# Tuning a nanobody against Suppressor of hairless

The target is the IPT/TIG domain of Suppressor of hairless from Drosophila melanogaster.

Target sequence: PIVNSLNLNGGGDVAMLELSGDNFTPHLQVWFGDVEAETMYRCTETLLCVVPEISQFRGEWLWVRQPTQVPISLVRNDGIIYATGLTFTYT

Starting nanobody, numbered sequentially rather than by an antibody scheme: QWQLVESGGGLVQAGGSLRLSCTASGFTGIVSLFGWYRQTAGNEREWVAFIISRSRTVYADSVKGRFTISRDNAKNTVYLQMNSLKPEDTAVYYCAASVKGRGEQSWGQGTPVTVSS

This is the structural model for those sequences.
């Protein structure tokens, strides 16, 4: 799988992030740093996920205290990790 | 077998309201994302509204303030109250649900909504 872009859309109690790319499968979960995000597969080119609240990050990760960039990765249900090369910036 | 059954679509005048419902059955885990997409002719499905983890809600910018999503956990049913409808809301509305941690998800067959001007 390849992620080409991230698109933040909508809102409410949480924010929703759309990942655009290719070769997505229903067995992928989006991770923000070390936090697994609720993920929904739409098609081979699109995943949706819920942006984790900053309170979900463990205190041992010092970047949680500074709302900065976190890396985005895809994790397959068998444990294989795909680095996307993209980051999400908390503001 | 996973099944999502939508209902409540139809024809309505601009400014009017409709309420969609979707009942899920056959899931063996906790449904963590439950909500709707919609699709117009020739376009990709776009997300509309979801309930996350039983109570938290999120809306696309285009419907925020006009649509309200709610859930009856006892009936495993999600509702979309659509108010102040516009012709731009004309689409087939698809219910969608995902079970946390399994990569299991399902889509309904769709319920058409037409908003006339």
């Amino acid at each position: 799988p390849i992620v080409n872009s991230l698109n933040l859309n909508g809102g409410g109690d949480v924010a929703m992030l759309e990942l655009s790319g290719d070769n997505f499968t229903p067995h992928l979960q989006v991770w923000f740093g070390d936090v697994e995000a609720e993920t929904m597969y739409r098609c081979t080119e699109t995943l949706l996920c819920v942006v984790p609240e900053i309170s979900q990050f463990r205190g041992e990760w010092l970047w949680v205290r500074q709302p900065t960039q976190v890396p985005i990765s895809l994790v397959r249900n068998d444990g294989i990790i795909y680095a996307t090369g993209l980051t999400f910036t908390y503001t | 077998q996973w099944q999502l059954v939508e209902s409540g679509g139809g024809l309505v005048q601009a400014g009017g309201s409709l309420r969609l419902s979707c009942t899920a059955s056959g899931f063996t885990g906790i449904v963590s994302l439950f909500g709707w997409y919609r699709q117009t002719a020739g376009n990709e499905r776009e997300w509309v509204a979801f309930i996350i983890s039983r109570s938290r809600t999120v809306y696309a910018d285009s419907v925020k303030g006009r649509f309200t999503i709610s859930r009856d956990n006892a009936k495993n049913t999600v509702y979309l109250q659509m108010n102040s409808l516009k012709p731009e809301d004309t689409a087939v509305y698809y219910c969608a649900a995902s079970v946390k941690g399994r990569g299991e998800q399902s889509w309904g067959q769709g319920t058409p909504v037409t908003v006339s001007s």

Every structure and binding change described here is a computational prediction, not a laboratory measurement.

## 1. T57S

The predicted effect of T57S on binding is slightly detrimental. In the binder's CDR2 loop, Thr57 hydrogen-bonds to target Asp13 through its backbone. Serine keeps those bonds and adds one from its side chain, while binder Glu44 gains a salt bridge to target Arg42. These gains do not explain the small setback, and the starting design remains the running best.

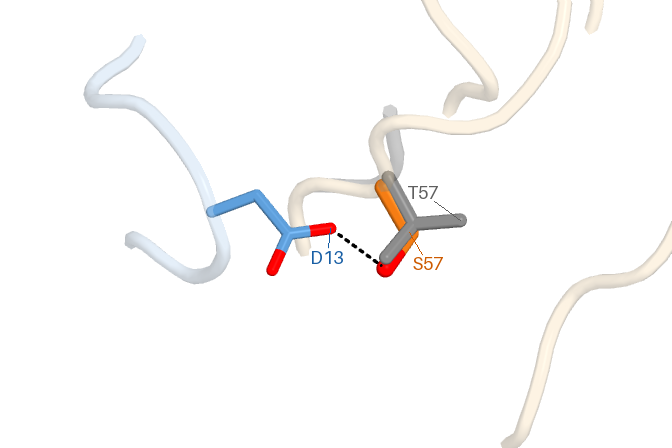
T57S beside target Asp13, with the old side chain in gray, the new one in orange and the target in blue. Dashes in these pictures mark polar contacts in a single prediction; the text follows the consensus of the predictions, so the two can differ.

## 2. R56F

The binder bearing R56F is predicted to underperform the running best. Arg56 in CDR2 rests against target Asp13 and Val14, whereas phenylalanine meets Gly10, Val14 and Met16. The binder shifts, and its framework Tyr37 trades contact with target Met40 and Arg42 for Tyr41. An uncharged ring may be a poor substitute for arginine beside this acidic loop.

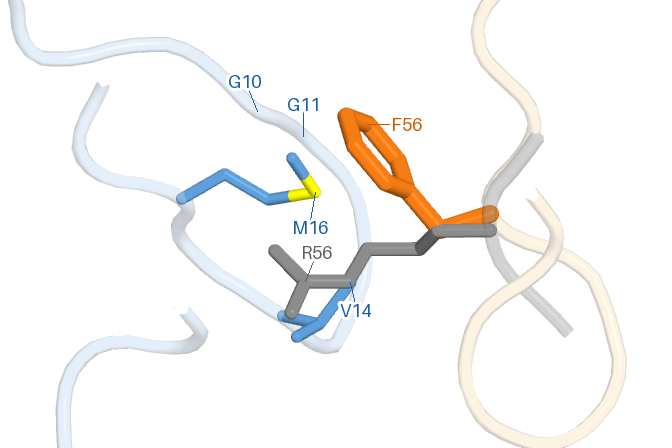
R56F with target Gly10, Gly11, Val14 and Met16, the old binder laid onto the new pose.

## 3. G103L

For G103L, the prediction is that binding worsens. Gly103 in the binder's CDR3 only grazes target Pro26 and Gln29. Leucine reaches target His27, Gln29 and Asn77, while binder Tyr37 loses its packing against target Met40. All of the leucine's partners are polar, so it may be covering groups that would be better served by water.

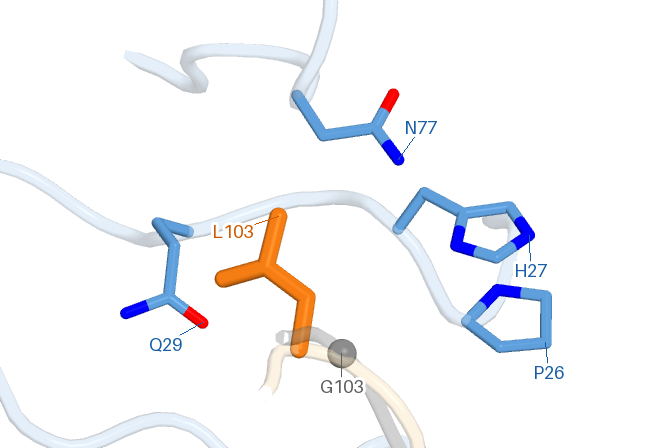
G103L among target Pro26, His27, Gln29 and Asn77.

## 4. I52F

The I52F variant is one to drop, with far worse predicted binding. Ile52 in CDR2 sits against target Val14 and Val50, a natural hydrophobic pairing. With phenylalanine there, the binder cannot be placed reliably on the target, so there are no new contacts to read. A plausible inference is that the broad, rigid ring does not fit this space.

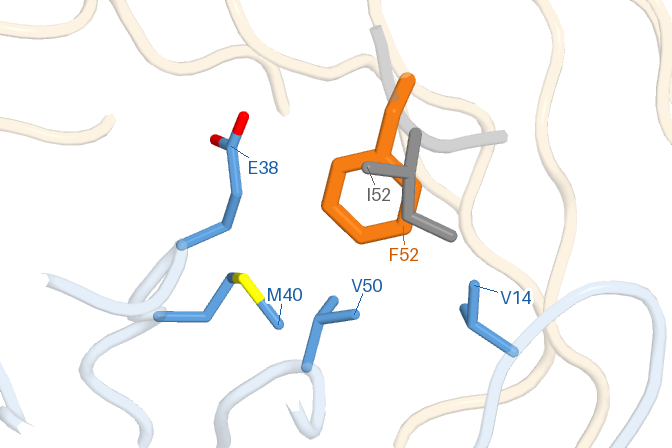
I52F with target Val14, Glu38, Met40 and Val50.

## 5. R54D

Taken alone, R54D is expected to make the binder hold the target far more tightly, and this variant becomes the running best. Neither arginine nor aspartate makes a lasting target contact at this CDR2 position. Elsewhere, binder Tyr37 and Thr57 gain hydrogen bonds to the backbones of target Tyr41 and Val14, respectively, and binder Glu44 forms a salt bridge with target Arg42. Some contacts disappear, including that of binder Leu33 with target Met40.

Direct contact cannot explain the gain, and simple charge attraction seems unlikely on a site rich in acidic residues. The mutation may instead change how CDR2 settles.

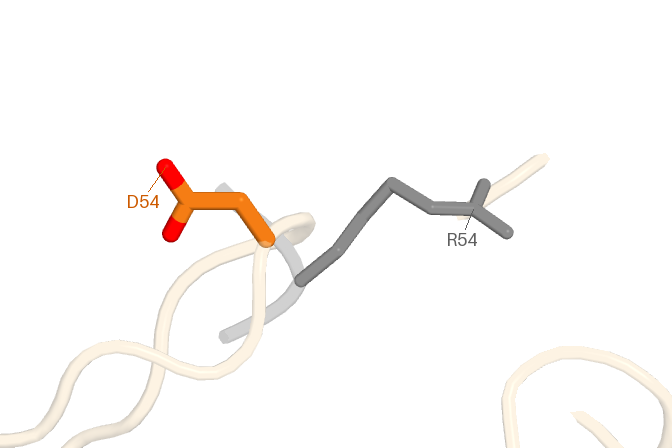
R54D, with the old binder laid onto the new pose and no target residue near enough to draw.

## 6. V58Y

Next to the running best, which now carries R54D, the V58Y variant is predicted to bind worse. Val58 in CDR2 nestles against target Gly11, Val14 and Met16. Tyrosine keeps those partners, spreads along the target from Asn9 to Gly12, and hydrogen-bonds to Asn9 and Gly11. However, binder Tyr37 loses contacts with target Met40, Tyr41 and Leu48. Accommodating the ring may cost more in the framework than it earns locally.

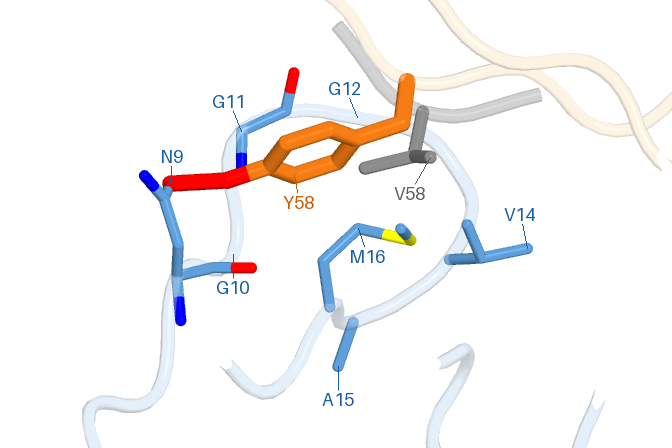
V58Y with target Asn9 to Gly12 and Val14 to Met16.

## 7. Y59N

The computed effect of Y59N on binding is detrimental. Tyr59 in CDR2 makes a backbone-to-backbone hydrogen bond with target Gly11, which asparagine preserves. Nearby, though, binder Thr57 loses hydrogen bonds to target Asp13 and Val14, and binder Tyr37 loses its bond to target Tyr41. The ring at position 59 may support the binder's own shape, even though its target contact runs through the backbone.

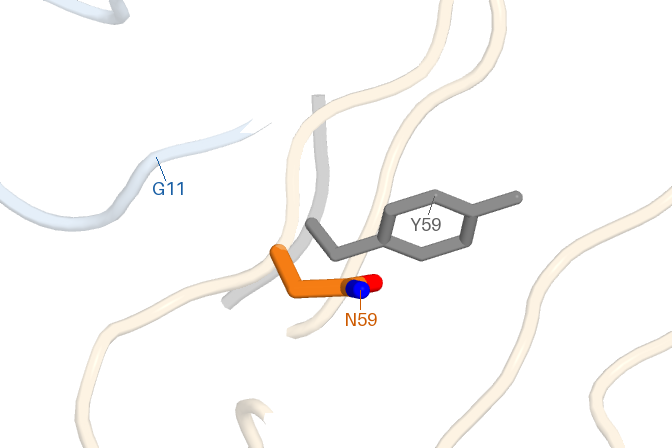
Y59N beside target Gly11.

## 8. S55G

The binder bearing S55G performs about like the running best in the predictions, and the mutation is not carried forward. Serine and glycine at this CDR2 position both just brush target Asp13. Farther off, target Met40 gains binder Leu33 as a neighbor and loses Tyr37 and Ala96. The serine hydroxyl appears to contribute little.

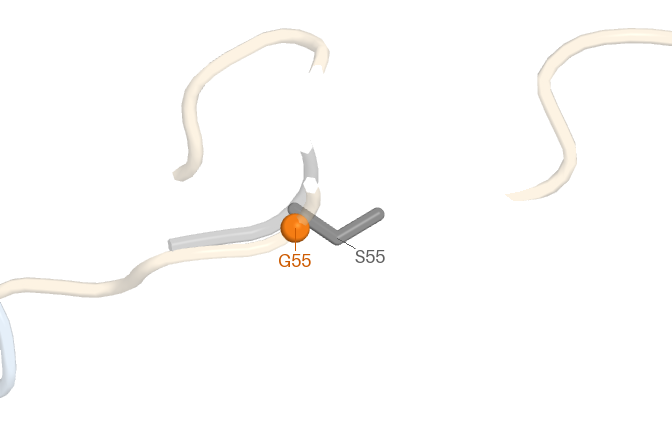
S55G, with no target residue close enough to be drawn.

## 9. G101R

With G101R, modelled binding holds roughly steady, and the running best is unchanged. Gly101 in CDR3 hydrogen-bonds to target Glu36 through its backbone, and arginine does the same. No salt bridge appears, which may be why the added charge brings no benefit. Placing a basic residue near an acidic one does not ensure that their side chains meet.

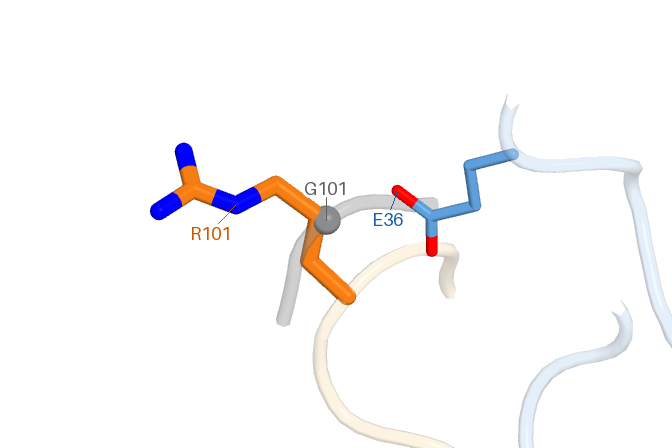
G101R beside target Glu36.

## 10. K100H

The K100H variant is set aside, as it is predicted to bind worse. Lys100 in CDR3 lies against target Glu36 and Glu38 and hydrogen-bonds to the Glu36 backbone. Histidine hydrogen-bonds to both glutamates, but it is shorter and mostly uncharged at neutral pH, so it probably complements this acidic patch less well. Binder Trp107 also loses contact with target Met40 and Tyr41, which could add to the cost.

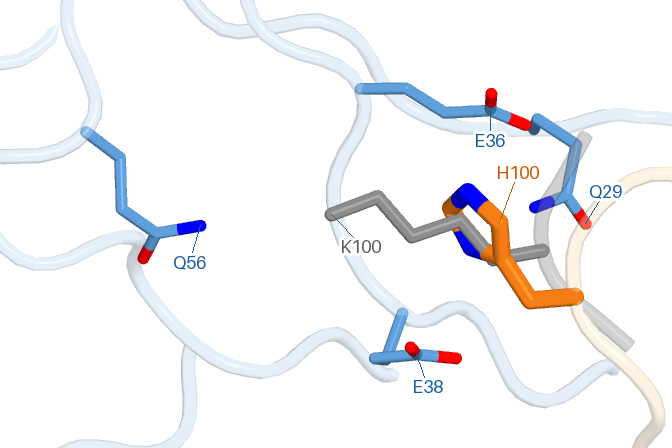
K100H with target Gln29, Glu36, Glu38 and Gln56.

## 11. V58Q

On its own, V58Q is expected to leave the binder less tightly bound than the running best. Glutamine exchanges valine's packing against target Gly11, Val14 and Met16 for contact with Asn9 and hydrogen bonds to Asn9, Gly12 and Val14. Binder Tyr37 again loses its bond to target Tyr41. Together with the tyrosine result, this suggests that long, polar-tipped side chains suit position 58 poorly, perhaps because their new bonds merely replace bonds to water.

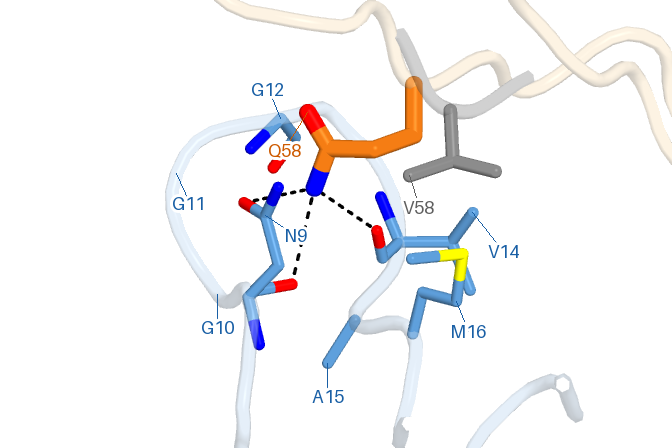
V58Q with target Asn9 to Gly12 and Val14 to Met16.

## 12. V58I

Next to the running best, the V58I variant is predicted to bind slightly better, so it is carried forward with R54D. Isoleucine retains valine's contacts with target Gly11, Val14 and Met16 and extends to Asn9 and Gly12. Binder Lys64 gains a hydrogen bond to the target Gly11 backbone, although binder Trp47 parts from target Asn9 and Gly10. One extra carbon seems to fill the space a little better while keeping it nonpolar.

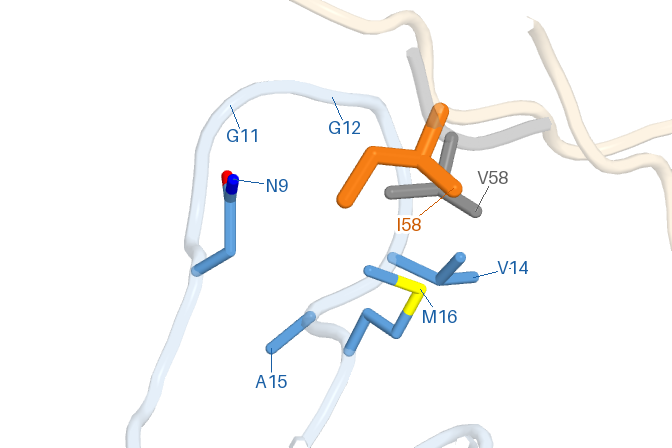
V58I with target Asn9, Gly11, Gly12 and Val14 to Met16.

## 13. I52T

The predicted effect of I52T on binding is strongly detrimental. In the running best, binder Ile52 touches target Glu38 and Val50. Threonine touches both too, but binder Arg56 loses its packing against target Glu53, and binder Ile58 loses target Gly11 and Gly12. The smaller, more polar side chain may cover Val50 poorly and loosen CDR2, though the contacts only partly account for so large a drop.

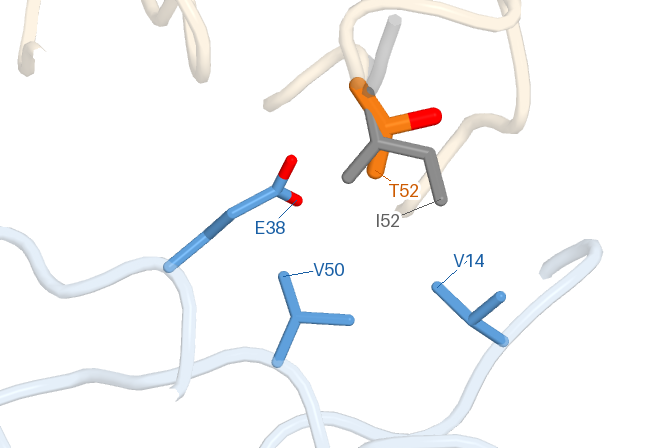
I52T with target Val14, Glu38 and Val50.

## 14. I52R

The binder bearing I52R is computed to perform much like the running best, so isoleucine stays. Arginine keeps contact with target Val50, adds Val14 and forms a salt bridge with Glu38. Its long, flexible stem can plausibly stand in for isoleucine where a rigid ring or short threonine cannot. Losses elsewhere may offset the new ion pair: binder Glu44 gives up its salt bridge with target Arg42, and binder Arg56 its packing against target Val14 and Glu53.

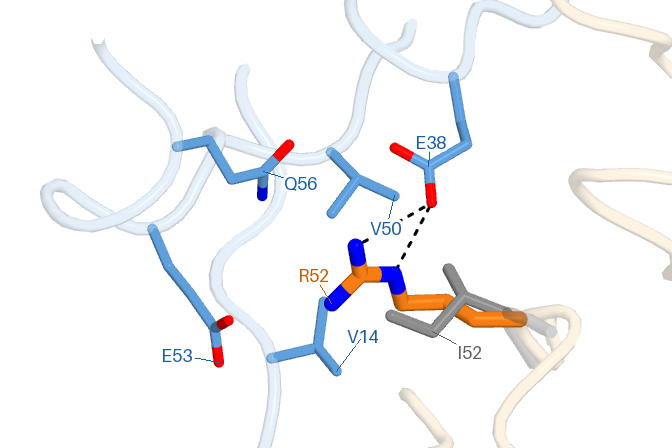
I52R with target Val14, Glu38, Val50, Glu53 and Gln56.

## 15. Q105L

For Q105L, predicted binding worsens sharply. Gln105 in CDR3 lies against target Met40 and hydrogen-bonds to target Gln29 and the backbones of Leu28 and Tyr41. Leucine is similar in size and keeps the Met40 contact, but its side chain can make none of those bonds. The pose shifts, and binder Tyr37 loses its hold on target Met40 and Tyr41. The glutamine amide likely anchors this side of the interface.

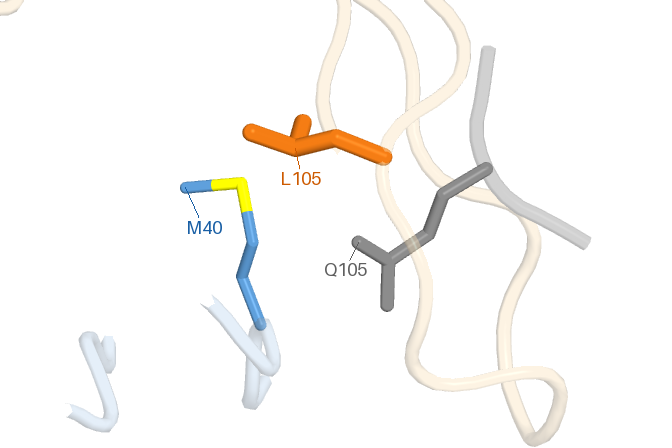
Q105L beside target Met40, the old binder laid onto the new pose.

## 16. T57S

The T57S variant, now built on R54D and V58I, is a keeper, with slightly better predicted binding. Binder Thr57 has backbone-to-backbone hydrogen bonds with target Asp13 and Val14, plus further bonds to Asp13. Serine retains only the backbone pairing with Asp13, so the contacts do not explain the gain. The same mutation is slightly unfavorable in the starting design, a reminder that small effects may depend on the surrounding sequence.

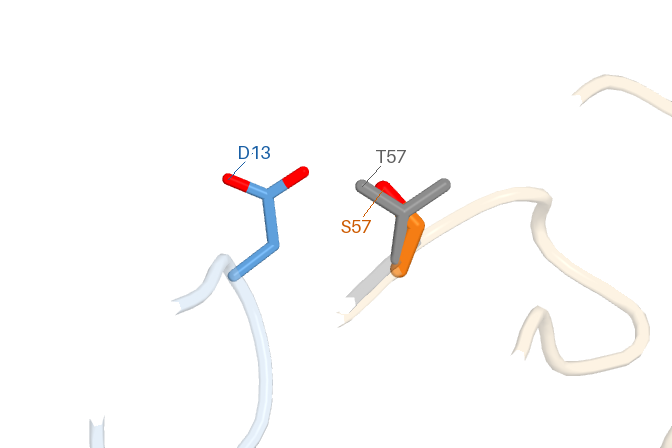
T57S beside target Asp13.

## 17. R56K

Taken alone, R56K is expected to weaken binding relative to the running best, which now includes T57S. Arginine and lysine both lie against target Asp13, Val14 and Glu53, and both form a salt bridge with Glu53. Binder Ser57 gains bonds to target Asp13, but binder Tyr37 and Lys64 lose theirs to the backbones of target Tyr41 and Gly11. Arginine's longer reach and flat tip may seat the binder in a way that charge alone does not.

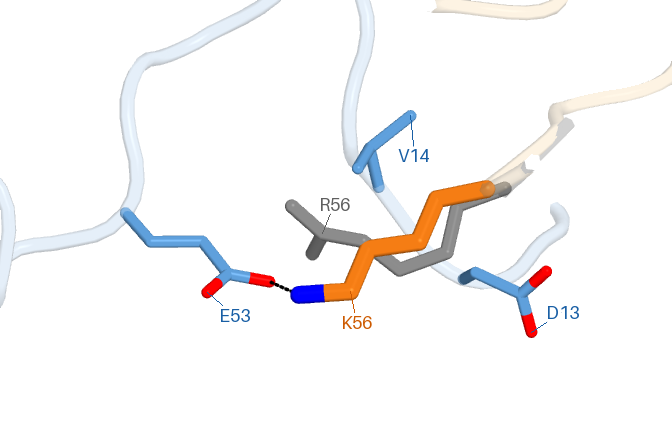
R56K with target Asp13, Val14 and Glu53.

## The final design

The best design overall carries R54D, T57S and V58I. It is predicted to bind far better than the start, and its interface is modelled with confidence. R54D supplies the large step, and the other two mutations each add a little.

Final sequence: QWQLVESGGGLVQAGGSLRLSCTASGFTGIVSLFGWYRQTAGNEREWVAFIISDSRSIYADSVKGRFTISRDNAKNTVYLQMNSLKPEDTAVYYCAASVKGRGEQSWGQGTPVTVSS

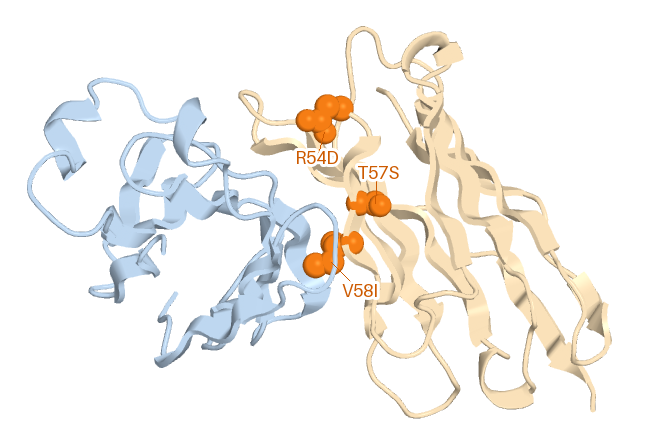
The whole final complex, with the target in pale blue, the binder in pale orange and the side chains changed by R54D, T57S and V58I as orange spheres.

## What this target wants from a binder

The predictions favor a hydrophobic center held in place by hydrogen bonds to the target's backbone. Binder Leu33, Tyr37, Trp47, Phe50, Ala96 and Trp107 together cover target Met16, Met40 and Leu48, though none of these binder positions is varied here. Beside them, position 105 favors glutamine, whose amide reaches the backbones of target Leu28 and Tyr41.

In CDR2, the predictions favor isoleucine at 58 against the target's glycine-rich loop, and isoleucine at 52 against target Val50, with arginine tolerated there. Positions 57 and 59 pair with the target backbone, with serine narrowly preferred at 57 in the final sequence and tyrosine preferred over asparagine at 59. Aspartate is strongly favored over arginine at 54 despite having no steady contact. At the edges, binder Arg56 suits target Glu53, and binder Lys100 suits target Glu36 and Glu38.

The predictions disfavor phenylalanine or threonine at binder position 52, tyrosine or glutamine at 58, leucine at 103 or 105, histidine at 100, and phenylalanine or lysine at 56. Several of these add local contacts while others vanish farther away, so each mutation is best judged across the whole interface.